# A minibinder against ribonuclease P protein component 4

The target was ribonuclease P protein component 4: MRYGIKRKKEKQGSIARERIEKLFIEAEKAFPKEPALSKRYVELARKISTRTNTAIPRSLKGKFCKKCNAFLVSGKNARARTRAGKIISTCLECGSIRVVPFVKEKKDKIRKAR

The starting binder was: EEIERKFKEVIEKAKREGNPEEIIEEFEKFFKKIKEENPELEEPIEELIDILEILEEEGEDPEEIIEIMELPFRAIIKE

All structures, and the binding effects judged from them, were computed rather than measured.

## Helix 3 and the loop that follows

Edited by E53->R + E60->R + E67->K, the binder was predicted to bind far less strongly. Its loop residue E60 had formed a salt bridge with target K47, while E53 and E67 only grazed the target. The variant had no reliable placement, plausibly because three new positive charges faced a surface rich in lysine and arginine.

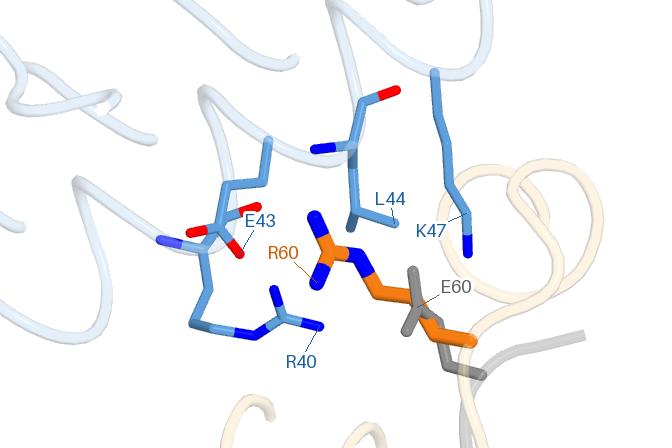
Binder E60->R, overlaid on the earlier pose near target R40, L44 and K47, with the old side chain gray, the new one orange and target residues blue. Throughout, dashed lines are the polar contacts of just the one model drawn; some don't hold up in repeat predictions, and the text doesn't count them.

Predicted binding for I51->S + E57->Y + E58->Y was far worse than for the current lead, still the starting binder. On helix 3, I51 had rested against target E26 and Y41, while E57 and E58 paired with target R19 and R51. No convincing complex emerged once that nonpolar side chain and both charges were gone.

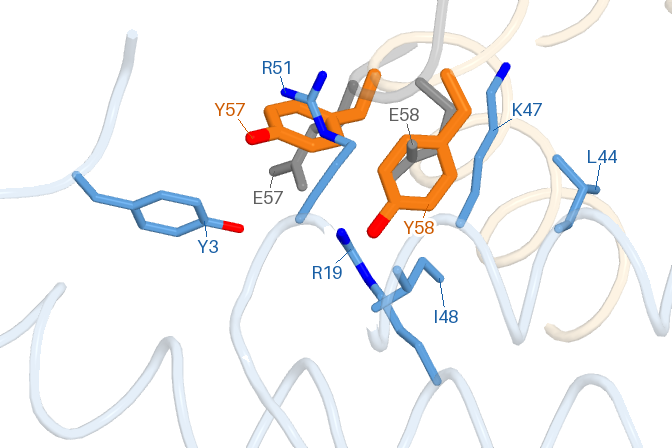
Binder E57->Y and E58->Y, overlaid on the earlier pose near target R19, I48 and R51.

I51->R + E60->H + E64->Q was strongly unfavorable for predicted binding. It put a charge where isoleucine had met target Y41 and removed the acids paired with target K47 and R40. Any of these could explain why the binder's position became uncertain.

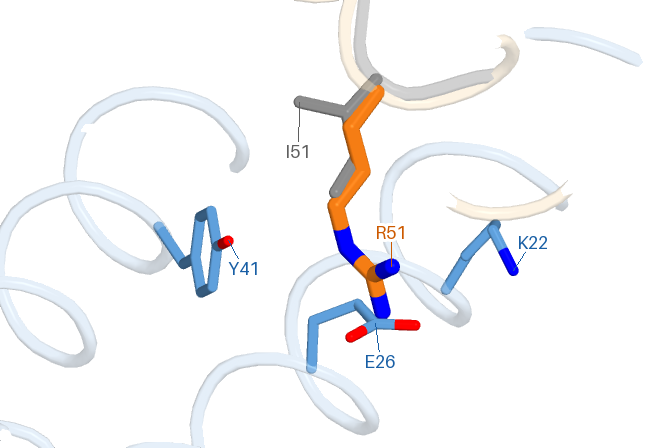
Binder I51->R, overlaid on the earlier pose near target K22, E26 and Y41.

Introducing E1->S + E57->D gave tighter predicted binding, and this design became the current lead. Binder position 1 had no lasting target contact. The shorter aspartate at 57 kept the salt bridge to target R19 but lost its packing there, and binder E60 lost its bridge to target K47. These contacts did not explain the gain.

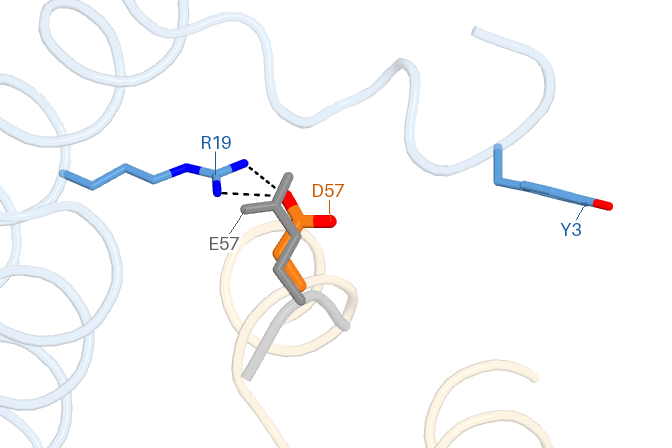
Binder E57->D beside target Y3 and R19.

E53->M + I54->L + L71->R was a large predicted loss. Binder I54 had nestled against target R19, L23 and L44, whereas E53 and L71 made only glancing contacts. The variant could not be placed with confidence. Leucine's different branching may have fitted poorly, or the added arginine may have been repelled by the basic target.

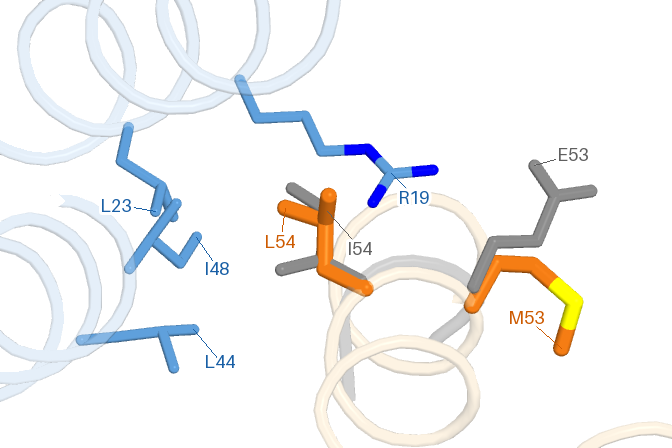
Binder I54->L and E53->M near target R19, L23, L44 and I48.

With I51->R + E58->D + E67->F, the binder was expected to bind far more weakly, and no dependable pose was found. Its I51 had lain against target Y41, and E58 and E67 had bridged to target R51 and R40. Arginine at 51 again accompanied a steep decline, suggesting, without isolating it, a preference for a nonpolar residue.

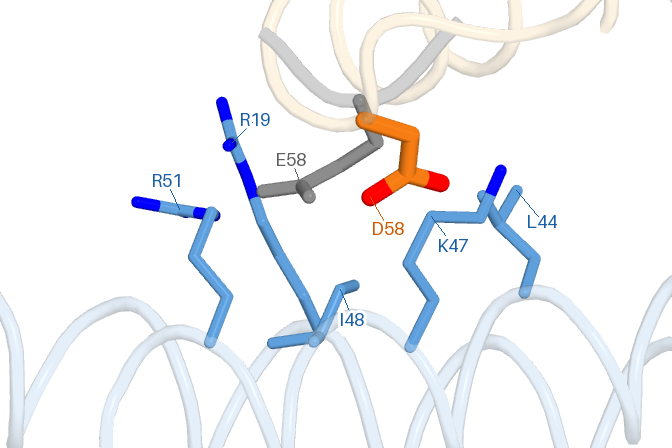
Binder E58->D, overlaid on the earlier pose near target K47, I48 and R51.

## The edge around target E26, K29 and K33

E47->R + E56->V + A75->Y bettered the current lead in predicted binding and replaced it. Binder E47 had paired with target K29 but sat near the like charge of E26. Arginine reversed this arrangement, bridging to E26 and lying against both. On helix 4, tyrosine reached target K33, where alanine had only brushed E34; V56 made no steady contact. The binder also regained contacts from I51, E60 and I68, so the benefit may have come from broader packing.

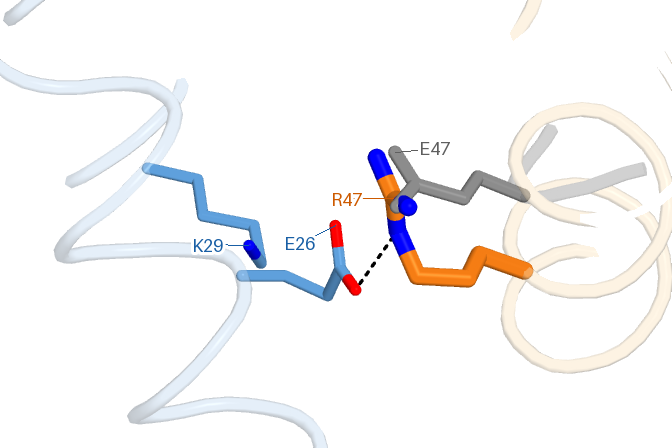
Binder E47->R beside target E26 and K29.

## The basic face around target R19, R40 and R51

E28->Q + D57->Y + E64->R was highly unfavorable for modelled binding. Binder position 28 lay away from the target, but tyrosine at 57 gave up the salt bridge to target R19 and hardly reached it. Arginine at 64 turned an attraction to target R40 into a meeting of like charges. Both changes probably contributed.

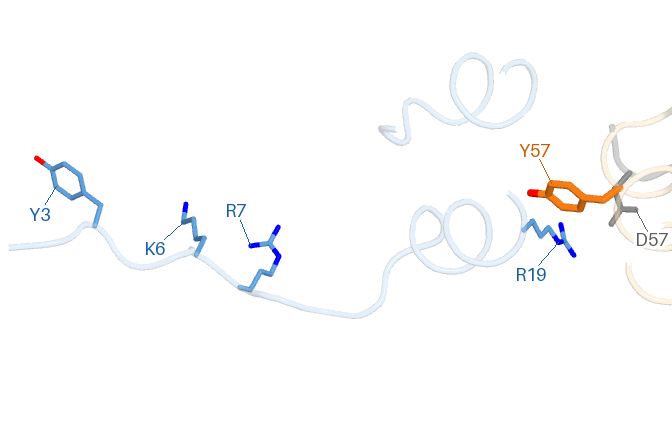
Binder D57->Y near target Y3, K6, R7 and R19.

Introducing E53->A + D57->G + L71->V produced much looser predicted binding, with no trustworthy arrangement of the complex. Binder E53 had no regular partner, but D57 had paired with target R19 and L71 had touched target E34. Glycine removed the charge and may have weakened helix 3, while valine offered less reach.

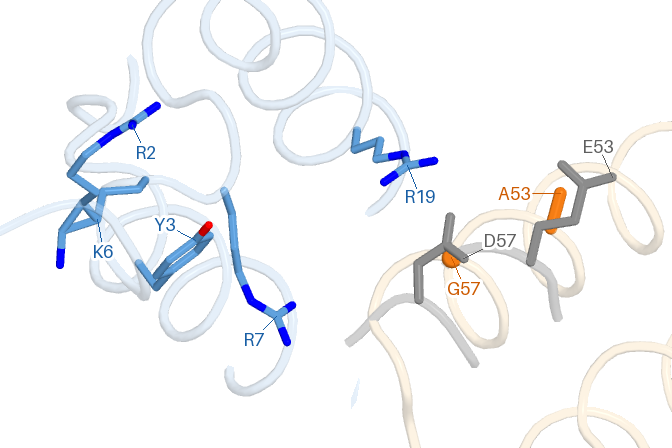
Binder D57->G and E53->A near target Y3, K6 and R19.

D50->E + E53->F + E64->M was a heavy loss for computed binding. Binder E50 preserved the salt bridge to target K22, and F53 found no partner. Methionine at 64 leaned on target R40 but could neither pair with its charge nor form a strong hydrogen bond. Binder I54 also left target L23, and E58 lost a backbone hydrogen bond to target K47, so the cost appeared to be distributed.

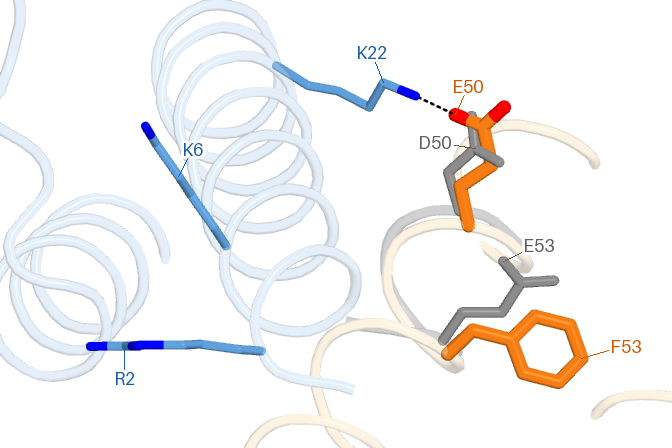
Binder D50->E and E53->F near target R2, K6 and K22.

Carrying E58->K + E67->R + Y75->V, the binder was predicted to bind far less strongly and had no well-defined pose. Its E58 had contacted target L44, K47 and I48 and bridged to R51, while E67 skimmed R40. Reversing both charges likely introduced repulsion, and valine removed the ring that had met target K33.

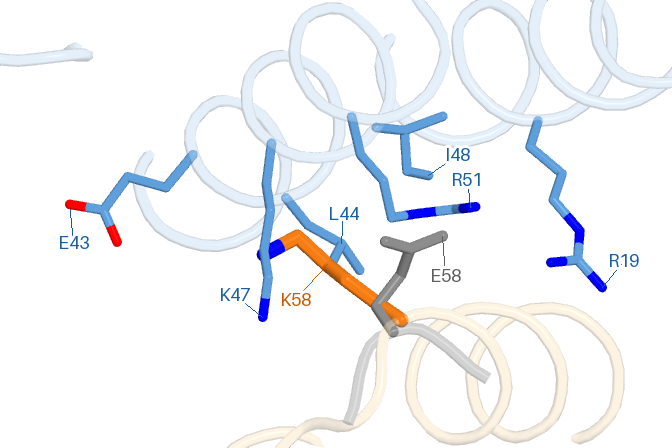
Binder E58->K, overlaid on the earlier pose near target L44, K47, I48 and R51.

For I24->W + E58->D, predicted binding fell far below that of the current lead. Binder D58 still bridged to target R51 and touched I48, but it lost L44, and its backbone hydrogen bond moved from K47 to R51. Glutamate's extra length may have mattered. Alternatively, the bulky tryptophan on helix 2, which had no steady target contact, may have disturbed the binder's fold.

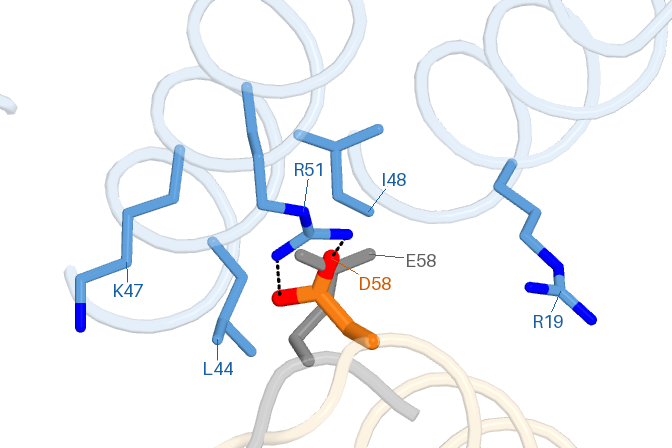
Binder E58->D beside target L44, K47, I48 and R51.

## Helix 4 and its surroundings

L48->I + E64->N + P72->A was favorable for predicted binding and was carried forward. Binder N64 replaced the salt bridge to target R40 with a hydrogen bond, A72 touched target L37 more lightly than proline had, and I48 made no steady contact. The pose shifted: binder I51 gained target Y41, E58 gained a bridge to R19, and L71 reached A36, while I54 and D57 lost some packing. Removing a proline from helix 4 may have permitted this reseating.

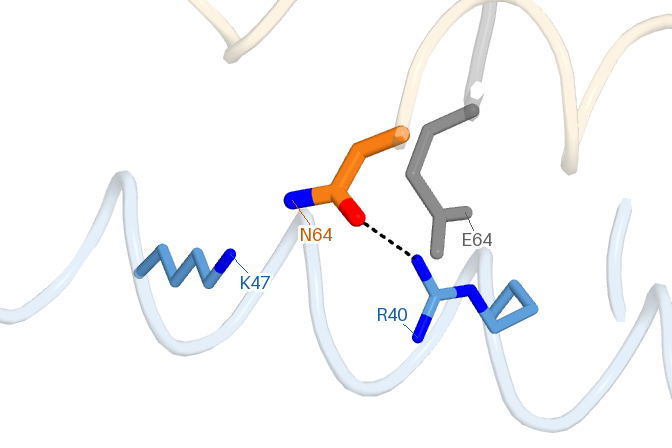
Binder E64->N beside target R40 and K47.

Introducing K33->M + I34->L + E79->Q tightened predicted binding, making this design the current lead. The binder's helix 2 positions 33 and 34 stayed clear of the target, and its terminal residue 79 only grazed target K33 before and after. Binder D57 recovered its packing against target R19, but the contacts otherwise offered little explanation.

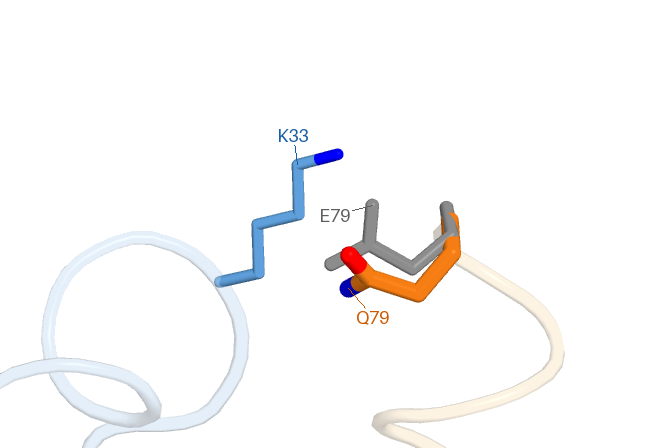
Binder E79->Q beside target K33.

I54->Q + Y75->E was a major predicted loss, leaving the binder without a credible placement. Its I54 had rested on target R19, and Y75 now covered target A30, E34 and L37. Both replacements reduced nonpolar surface, and glutamate at 75 may also have been repelled by target E34.

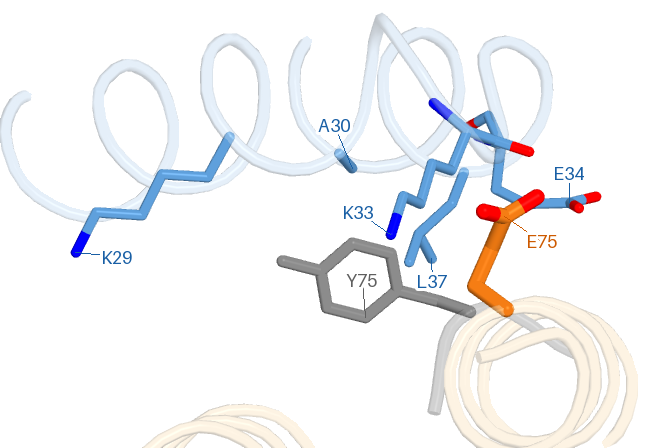
Binder Y75->E, overlaid on the earlier pose near target A30, E34 and L37.

## The periphery and the contacts around target L44

Edited by K15->R + E40->K, the binder was expected to bind about as strongly, and the current lead was retained. Neither the helix 1 position nor the loop position held a target contact before or after, which probably explained the tolerance of a charge reversal.

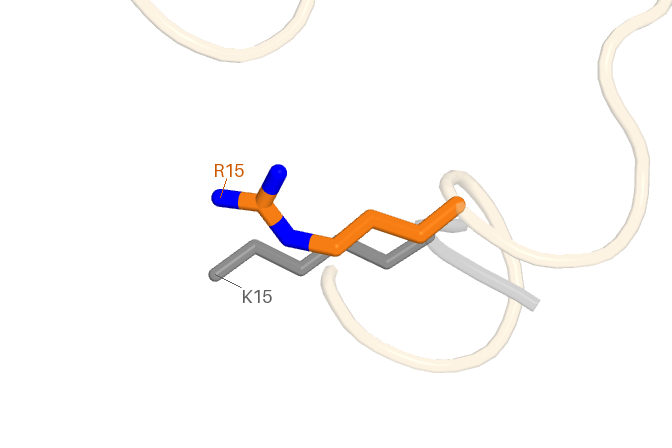
Binder K15->R, with no target residue close enough to be drawn.

Predicted binding for I48->P + L55->D + K78->L was far poorer than for the current lead, and the pose was unresolved. Binder I48 had only brushed target Y41, but proline could disrupt helix 3. Aspartate placed a charge where L55 had met target L44. Leucine at 78 removed a lysine that had hydrogen-bonded to the backbone of target K33 and bridged to E34.

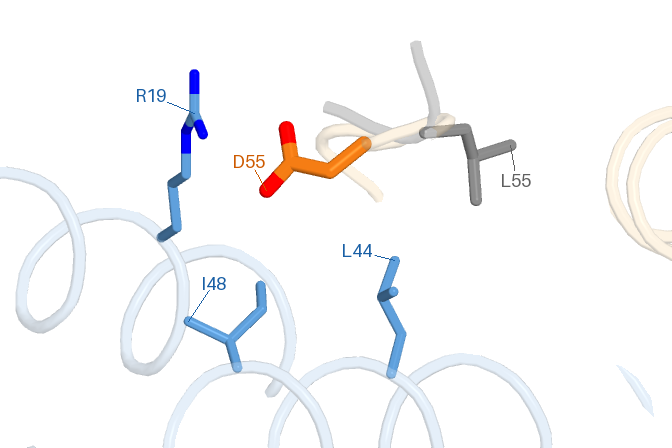
Binder L55->D, overlaid on the earlier pose near target R19, L44 and I48.

E26->R + E40->K + D61->S was roughly neutral for predicted binding and was not adopted. None of these binder positions, on helix 2 and in loops, engaged the target. Binder E60 gained packing against target L44 without evident benefit.

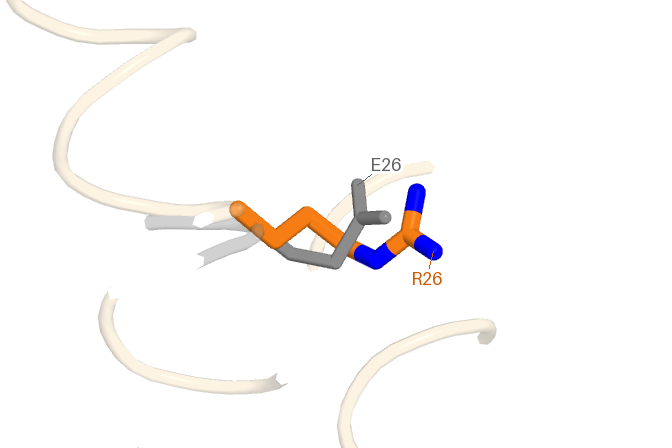
Binder E26->R, with no target residue near enough to be shown.

## The interface as a whole

The best design carried E1->S + K33->M + I34->L + E47->R + L48->I + E56->V + E57->D + E64->N + P72->A + A75->Y + E79->Q. Its interface was modelled with confidence, and its predicted binding far surpassed that of the start.

Its sequence was: SEIERKFKEVIEKAKREGNPEEIIEEFEKFFKMLKEENPELEEPIERIIDILEILVDEGEDPENIIEIMELAFRYIIKQ

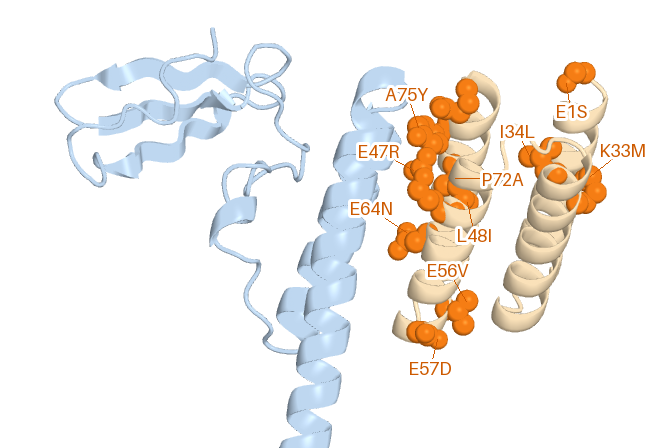
The whole final complex, with the target pale blue, the binder pale orange and side chains that differ from the start as orange spheres.

Because mutations always came in groups, preferences at single positions remained inferences. The predictions favored acidic binder residues facing the target's basic side chains: D50 at K22, D57 at R19, E58 at R19 and R51, E60 at K47, and E67 at R40. Aspartate served at 57, whereas 58 appeared to prefer glutamate, and position 64 tolerated a neutral asparagine.

Among these charges, the predictions favored nonpolar packing from binder I51 on target Y41, I54 on R19, L55 on L44, I68 on R40, and L71 on A36 and L37, with aromatic Y75 across A30, E34 and L37. Positive binder residues suited the target's acidic spots, with R47 at E26 and both R74 and K78 at E34.

The predictions disfavored designs that set positive charges against the basic face, stripped the acid from binder position 57 or 58, or put polar residues at 51, 54 or 55. Proline within the contacting helices also appeared best avoided, while added positive charge was tolerated away from the interface.